Mutations at the interface of a nanobody and a Toprim domain protein

The target was a Toprim domain-containing protein from Acidobacteriota, and the sequence used may represent just one of its domains. The binding site combined a largely aromatic and aliphatic helical surface with polar side chains and loops near the N-terminus. Every structure and outcome described here was predicted by computation, and none comes from an experiment.

Target sequence: MLCATSGSKGGLYAWEQVQQCSEVILVEGLFDYAVLWQAGFRHLTCSLGAHLNTYQFRQLCDRPRTVFLTFDVDANGSGQQASQQLAQRLRAQGIAARRVLLPEGHDPNSFFVHGGDAGQFQALLGVAQP

Starting nanobody sequence: QVQLVESGGGSVQAGGSLRLSCAASGQTSSIDWMGWFRQAPGKEREGVAALLWSDGSTYYADSVKGRFTVSLDNAKNTVYLQMNSLKPEDTALYYCAAFAYPTDGENAGELYLYWGQGTQVTVSA

Predicted complex (target, then binder):
């Protein structure tokens, strides 16, 4: 039926839509992607999993850009450490990686479910940490 | 354009099962993935289950893993959500969603999100 390139080929979801962007929001899953898209964010992609594979990493590094890492930072802290390690790897390749820290351990999907809005998310992008 | 029509909602007691259907029509060859979201009163929509059209890969919210199953009938362009072991907290308006690449109109050639009208699921204790 469809010949999609996302997920099944190991690349970032809908990468062709954002490959030319100087700023890209990276989320983990399709639900996070959908809610941010609905909130009006278009420079958006997702890894379709908790870890970037080698191909996805190379896609992010194919030209200079800022990447907003918007991964789940659950209460145990392991997601935060993994996000920080990924940011360091990207910076070693010349990518301006910024970590978006959602309040109360939310991912984008749960952030909007619990009353978050597009303006609040935009503000969080503005203060995202190296 | 893609049109989505949900069916199969209703009322059941906790522990029961329901099967939701979402029939897609219009430019269905442009669909990249379809899924289900739900909206409880006073909350925004949250993701429930999704299926990538290209390879059939499925994704689930943690709260429904092991209880809900999403599947595709490609011949009918219909996605199903089998909901087993229902709990009162599953009560919500369930929306079908599709990401597709429309071939005409203002958003032609760009990934676009389409929504159905929703079907109510009510689970009583």
């Amino acid at each position: 039926m469809l010949c999609a390139t996302s997920g099944s080929k190991g690349g970032l979801y809908a990468w062709e839509q954002v490959q030319q962007c100087s700023e890209v929001i990276l989320v983990e899953g399709l639900f996070d992607y959908a809610v941010l898209w609905q909130a009006g964010f278009r420079h958006l992609t997702c890894s379709l999993g908790a870890h970037l594979n080698t191909y996805q990493f190379r896609q992010l590094c194919d030209r200079p850009r800022t990447v907003f890492l918007t991964f789940d930072v659950d209460a145990n802290g392991s997601g935060q450490q993994a996000s920080q390690q990924l940011a360091q790897r990207l910076r070693a390749q010349g990518i301006a990686a910024r970590r978006v820290l959602l309040p109360e351990g939310h991912d984008p999907n749960s952030f909007f479910v619990h009353g978050g809005d597009a303006g609040q998310f935009q503000a969080l992008l503005g203060v995202a940490q190296p | 354009q893609v049109q989505l029509v949900e069916s199969g909602g209703g009322s059941v007691q906790a522990g029961g099962s329901l099967r939701l259907s979402c029939a897609a029509s219009g430019q269905t060859s442009s669909i990249d993935w379809m899924g289900w979201f739900r909206q409880a009163p006073g909350k925004e929509r949250e993701g429930v289950a999704a299926l990538l059209w290209s390879d059939g890969s499925t994704y689930y919210a943690d709260s429904v893993k092991g209880r809900f199953t999403v599947s595709l009938d490609n011949a009918k362009n219909t996605v199903y959500l089998q909901m087993n072991s229902l709990k009162p907290e599953d009560t919500a308006l369930y929306y079908c969603a599709a990401f597709a690449y429309p071939t005409d109109g203002e958003n032609a050639g760009e990934l676009y999100l389409y929504w159905g009208q929703g079907t109510q699921v009510t689970v009583s204790a």

Residues are numbered sequentially along each chain, without an antibody numbering scheme. In the starting model, the nanobody's CDR1 met target Y13, CDR2 lay against target L30 and F31, and CDR3 covered the helix bearing target Y33, A34, W37 and Q38. The framework also took part, reaching as far as target N109, F112 and V113. All mutations were in the nanobody, and the starting design served as the first lead.

1. The first variant carried D32I in CDR1, where the aspartate had rested against target Y13 and formed a hydrogen bond with it. The mutation was expected to reduce affinity greatly, and the starting design was retained. The complex could not be modelled reliably, so the new contacts are unknown. An isoleucine side chain cannot form hydrogen bonds, which suggests that the polar link to Y13 mattered.

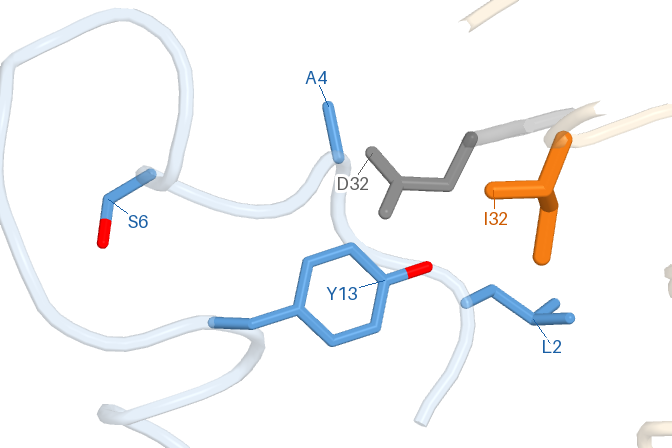
D32I is shown near target L2, A4, S6 and Y13, with the old side chain in gray, the new one in orange and target residues in blue. Dashes in these pictures mark polar contacts in a single prediction; the text follows the consensus of the predictions, so the two can differ.

2. Y112G removed a CDR3 aromatic ring that had lain against target W37. This variant was expected to enhance affinity and became the current lead. The glycine only grazed W37, but nanobody L111 gained a contact with it. Removing the ring may have given the loop the room or flexibility to bring its neighbour onto the tryptophan.

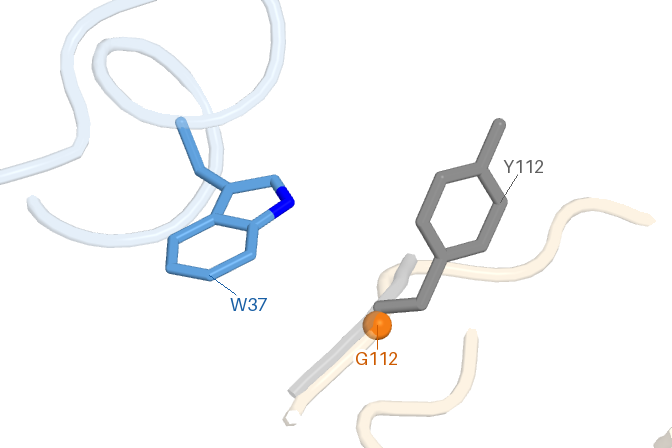
Y112G is shown beside target W37.

3. D32N and W33F in CDR1 were combined with L111T in CDR3. In the current lead, D32 and W33 both hydrogen-bonded to target Y13, with D32 also touching T5, and W33 also touching L30 and A34. L111 contacted target Y13, Q17, Y33 and W37. A large reduction in affinity was expected, and the variant was discarded. N32 kept its hydrogen bond but lost T5, F33 kept only the nonpolar contacts, and T111 reached only W37. Nanobody L52 and L113 gained contacts with target Y13 and A34, respectively. The missing indole hydrogen bond and the smaller residue at 111 were both plausible causes, but they could not be separated.

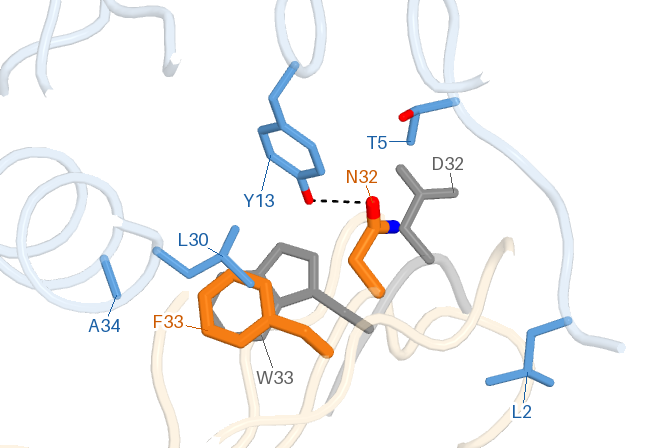
W33F and D32N are shown with target L2, T5, Y13, L30 and A34.

4. The next variant joined W53M in CDR2 with F99L and L111E in CDR3. W53 had no persistent contact, F99 sat against target Y33, A34 and W37, and L111 spanned target Y13, Q17, Y33 and W37. Together these mutations were expected to reduce affinity sharply, leaving the lead unchanged. L99 exchanged A34 for Y13, neither M53 nor E111 engaged the target, and nanobody W115 lost its hydrogen bond to target Q38. A carboxylate was probably ill suited to the aromatic patch near target E16, although the other mutations may have contributed.

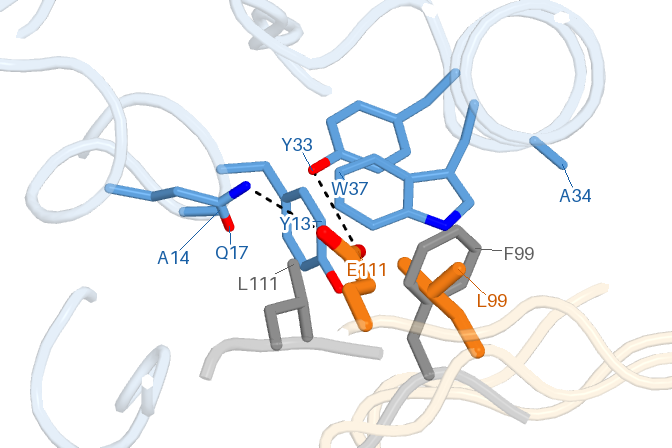
F99L and L111E are shown among target Y13, A14, Q17, Y33, A34 and W37.

5. S54F in CDR2 was tested with F99I and G112L. S54 had made no lasting contact, F99 had touched target Y33, A34 and W37, and G112 had brushed W37. Affinity was expected to fall substantially, so none was kept. I99 retained only Y33, while F54 and L112 found no stable partner. The added hydrophobic bulk thus covered no new surface, and the branched isoleucine may have lacked the reach needed at 99.

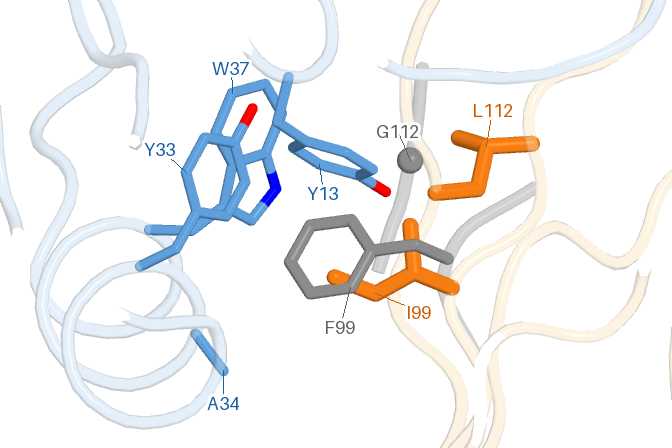
F99I and G112L are shown with target Y13, Y33, A34 and W37.

6. S29D and D32E in CDR1 accompanied L111K. S29 had skimmed target L2, D32 had contacted target T5 and bonded to Y13, and L111 had lain among target Y13, Q17, Y33 and W37. The combination was expected to reduce affinity and was set aside. D29 made no regular contact, and E32 kept the Y13 bond while touching C3 instead of T5. K111 contacted A14, Q17 and W37 and formed a salt bridge with target E16. However, nanobody L52, F99 and L113 lost target L30, A34 and Q38, respectively, so the ion pair may not have repaid the lost packing.

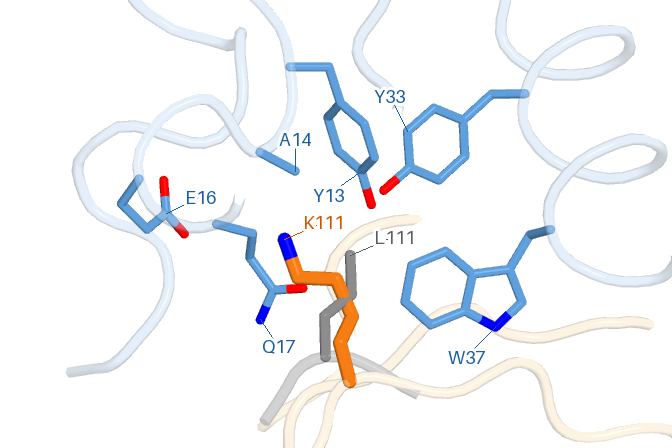
L111K is shown with target Y13, A14, E16, Q17, Y33 and W37.

7. L113T altered a CDR3 leucine that had rested on target W37 and Q38. This single mutation was expected to reduce affinity markedly and was not adopted. The threonine scarcely reached W37. Nanobody Y101 gained target A14, but F99 lost target W37 and L52 lost target L30. The longer, nonpolar leucine probably both covered the helix and helped to seat the rest of the interface.

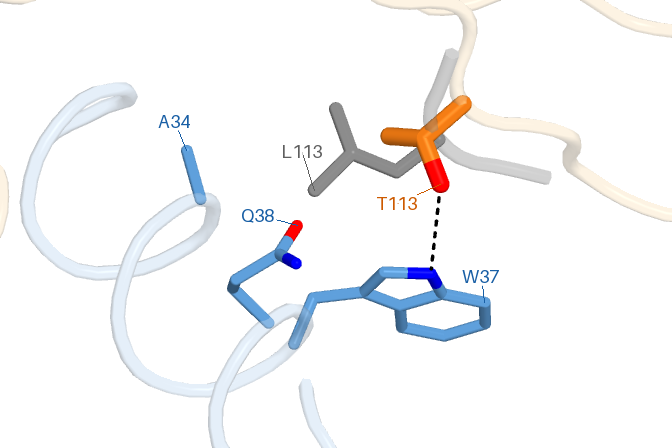
L113T is shown beside target A34, W37 and Q38.

8. F99V on its own replaced the ring that contacted target Y33, A34 and W37. A steep loss of affinity was expected, and the current lead stood. The valine lost all three partners and touched only target Y13. Hydrophobicity alone therefore seemed insufficient here, as a short, branched side chain could not reach the helix.

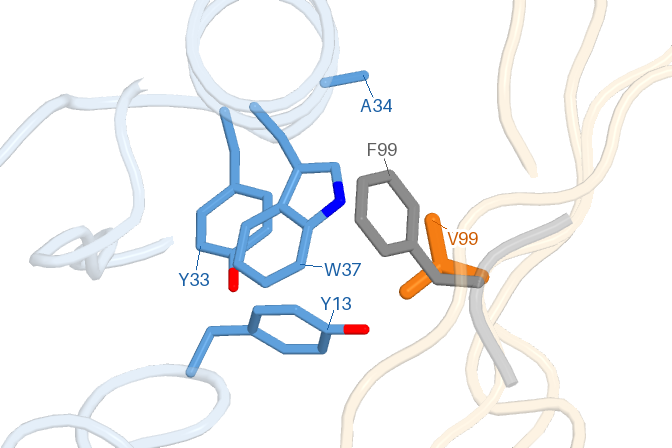
F99V is shown with target Y13, Y33, A34 and W37.

9. Y101R changed a CDR3 tyrosine whose only contact in the current lead was target A4. It was expected to enhance affinity, and the variant became the new lead. The arginine formed a salt bridge with target E16, although nanobody L111 lost its contact with target Y13. Position 101 apparently offered a way to pair with the glutamate while keeping the hydrophobic residues that covered W37.

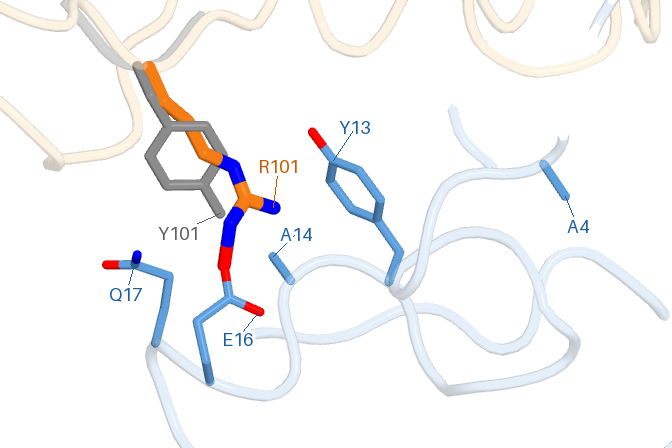
Y101R is shown with target A4, Y13, A14, E16 and Q17.

10. L111I exchanged the leucine, now touching target Y33 and W37, for its isomer. Affinity was expected to remain about the same, so the lead was not replaced. I111 kept W37, gave up Y33 and gained Y13 and Q17, while the backbone of nanobody G109 formed a hydrogen bond with target Q17. These gains and losses may have roughly cancelled.

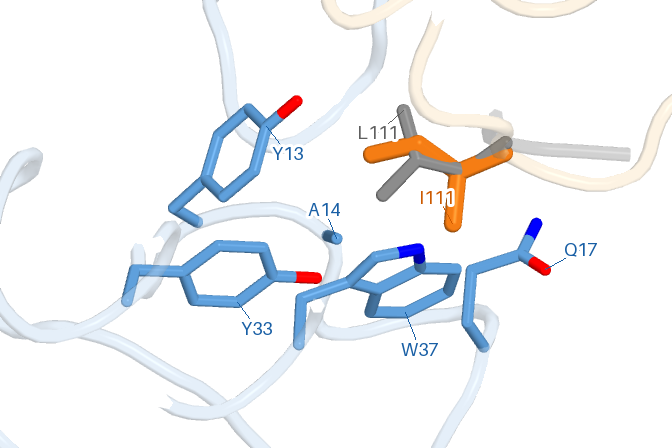
L111I is shown among target Y13, A14, Q17, Y33 and W37.

11. F99M, T103S and L111I were introduced together in CDR3. F99 had contacted target Y33, A34 and W37, L111 had contacted Y33 and W37, and T103 had no consistent partner. An enhancement of affinity was expected, and all three passed into the current lead. M99 retained Y33 and W37, S103 stayed clear of the target, and I111 and G109 made the same contacts as in variant 10. Long, unbranched methionine may have fitted between the aromatic rings more readily than the branched residues tried earlier. Since L111I alone had been neutral, the gain probably required at least one of the other mutations, but neither was tested singly.

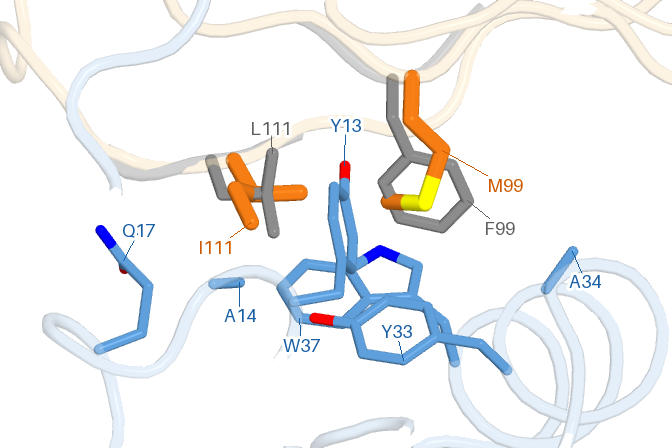
L111I and F99M are shown with target Y13, A14, Q17, Y33, A34 and W37.

12. R101G removed the side chain that touched target T5 and paired with target E16. The mutation was expected to reduce affinity, and the arginine was retained. Glycine held neither contact, which supported the inference that the salt bridge was useful, although added loop flexibility could also have played a part.

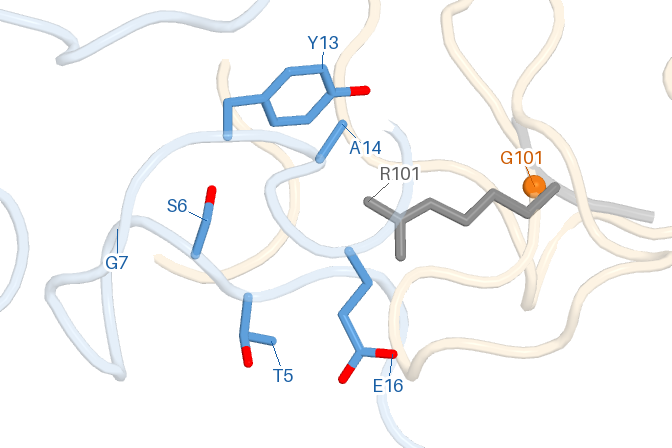
R101G is shown with target T5, S6, G7, Y13, A14 and E16.

13. I31F and D32L in CDR1 were combined with A50D in CDR2. I31 had lightly contacted target A4, D32 had touched target T5 and bonded to Y13, and A50 had sat against target F31. The variant was expected to reduce affinity severely and was dropped. As with D32I, no dependable binding geometry emerged. Losing the polar group at 32 and placing a charge against a phenylalanine were both credible causes, and the effect of I31F was unknown.

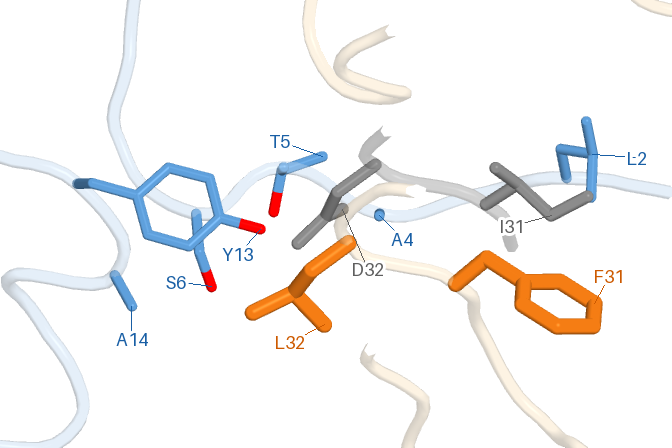
D32L and I31F are shown near target L2, A4, T5, S6, Y13 and A14.

14. S54R lengthened a CDR2 residue that made only glancing contact with target M1 and C3. Little change in affinity was expected, and the current lead was kept. The arginine reached target S8 but formed no salt bridge. A contact with this peripheral loop apparently added little.

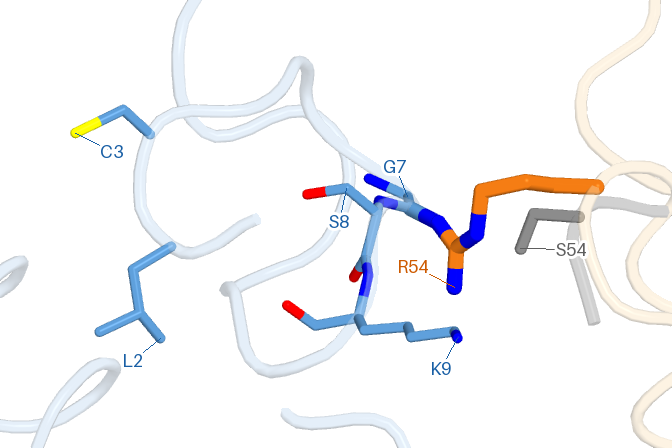
S54R is shown with target L2, C3, G7, S8 and K9.

15. S30A in CDR1 was tested with L52N and S54N in CDR2. The original residues had only marginal contacts: S30 with target A4, L52 with target L48, and S54 with target M1 and C3. Affinity was expected to drop considerably, and the mutations were not carried forward. None of the new residues held a contact, and nanobody W33 lost its hydrogen bond to target Y13. The direct contacts hardly explained so large an effect, though one of the replaced residues may have helped to position W33.

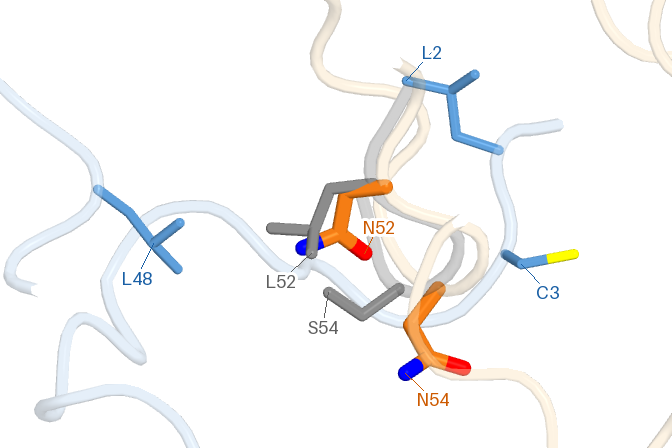
S54N and L52N are shown near target L2, C3 and L48.

The best design overall was variant 11, which carried F99M, Y101R, T103S, L111I and Y112G. It was expected to enhance affinity greatly relative to the starting nanobody, and its interface was predicted with confidence.

Final nanobody sequence: QVQLVESGGGSVQAGGSLRLSCAASGQTSSIDWMGWFRQAPGKEREGVAALLWSDGSTYYADSVKGRFTVSLDNAKNTVYLQMNSLKPEDTALYYCAAMARPSDGENAGEIGLYWGQGTQVTVSA

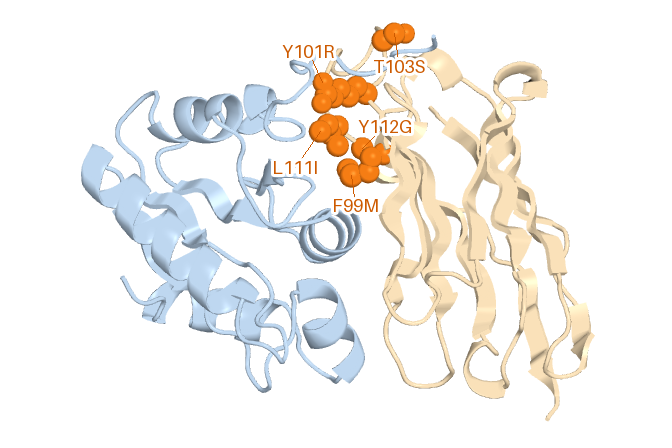
The whole final complex is shown with the target in pale blue, the nanobody in pale orange and the side chains that differ from the start as orange spheres.

The predictions favored a binder that covered target Y33 and W37 with well-fitted hydrophobic side chains and satisfied the polar groups around them. In CDR3, this meant methionine or phenylalanine at 99, isoleucine or leucine at 111, leucine at 113, glycine at 112, and arginine at 101 to pair with target E16. In CDR1, the preferred residues were D32 and W33, both hydrogen-bonded to target Y13. The final model also used nanobody F37 and A50 against target F31, Y59 against L30, E44 against F112, W115 bonded to Q38, and backbone bonds from R45 and G47 to N109. Apart from A50, those positions were never varied.

The predictions argued against short or branched residues at 99, threonine at 113 and aliphatic residues at 32. With less certainty, because the mutations came in groups, they also disfavored polar or charged residues at 111, a charge at 50 and asparagine at 52.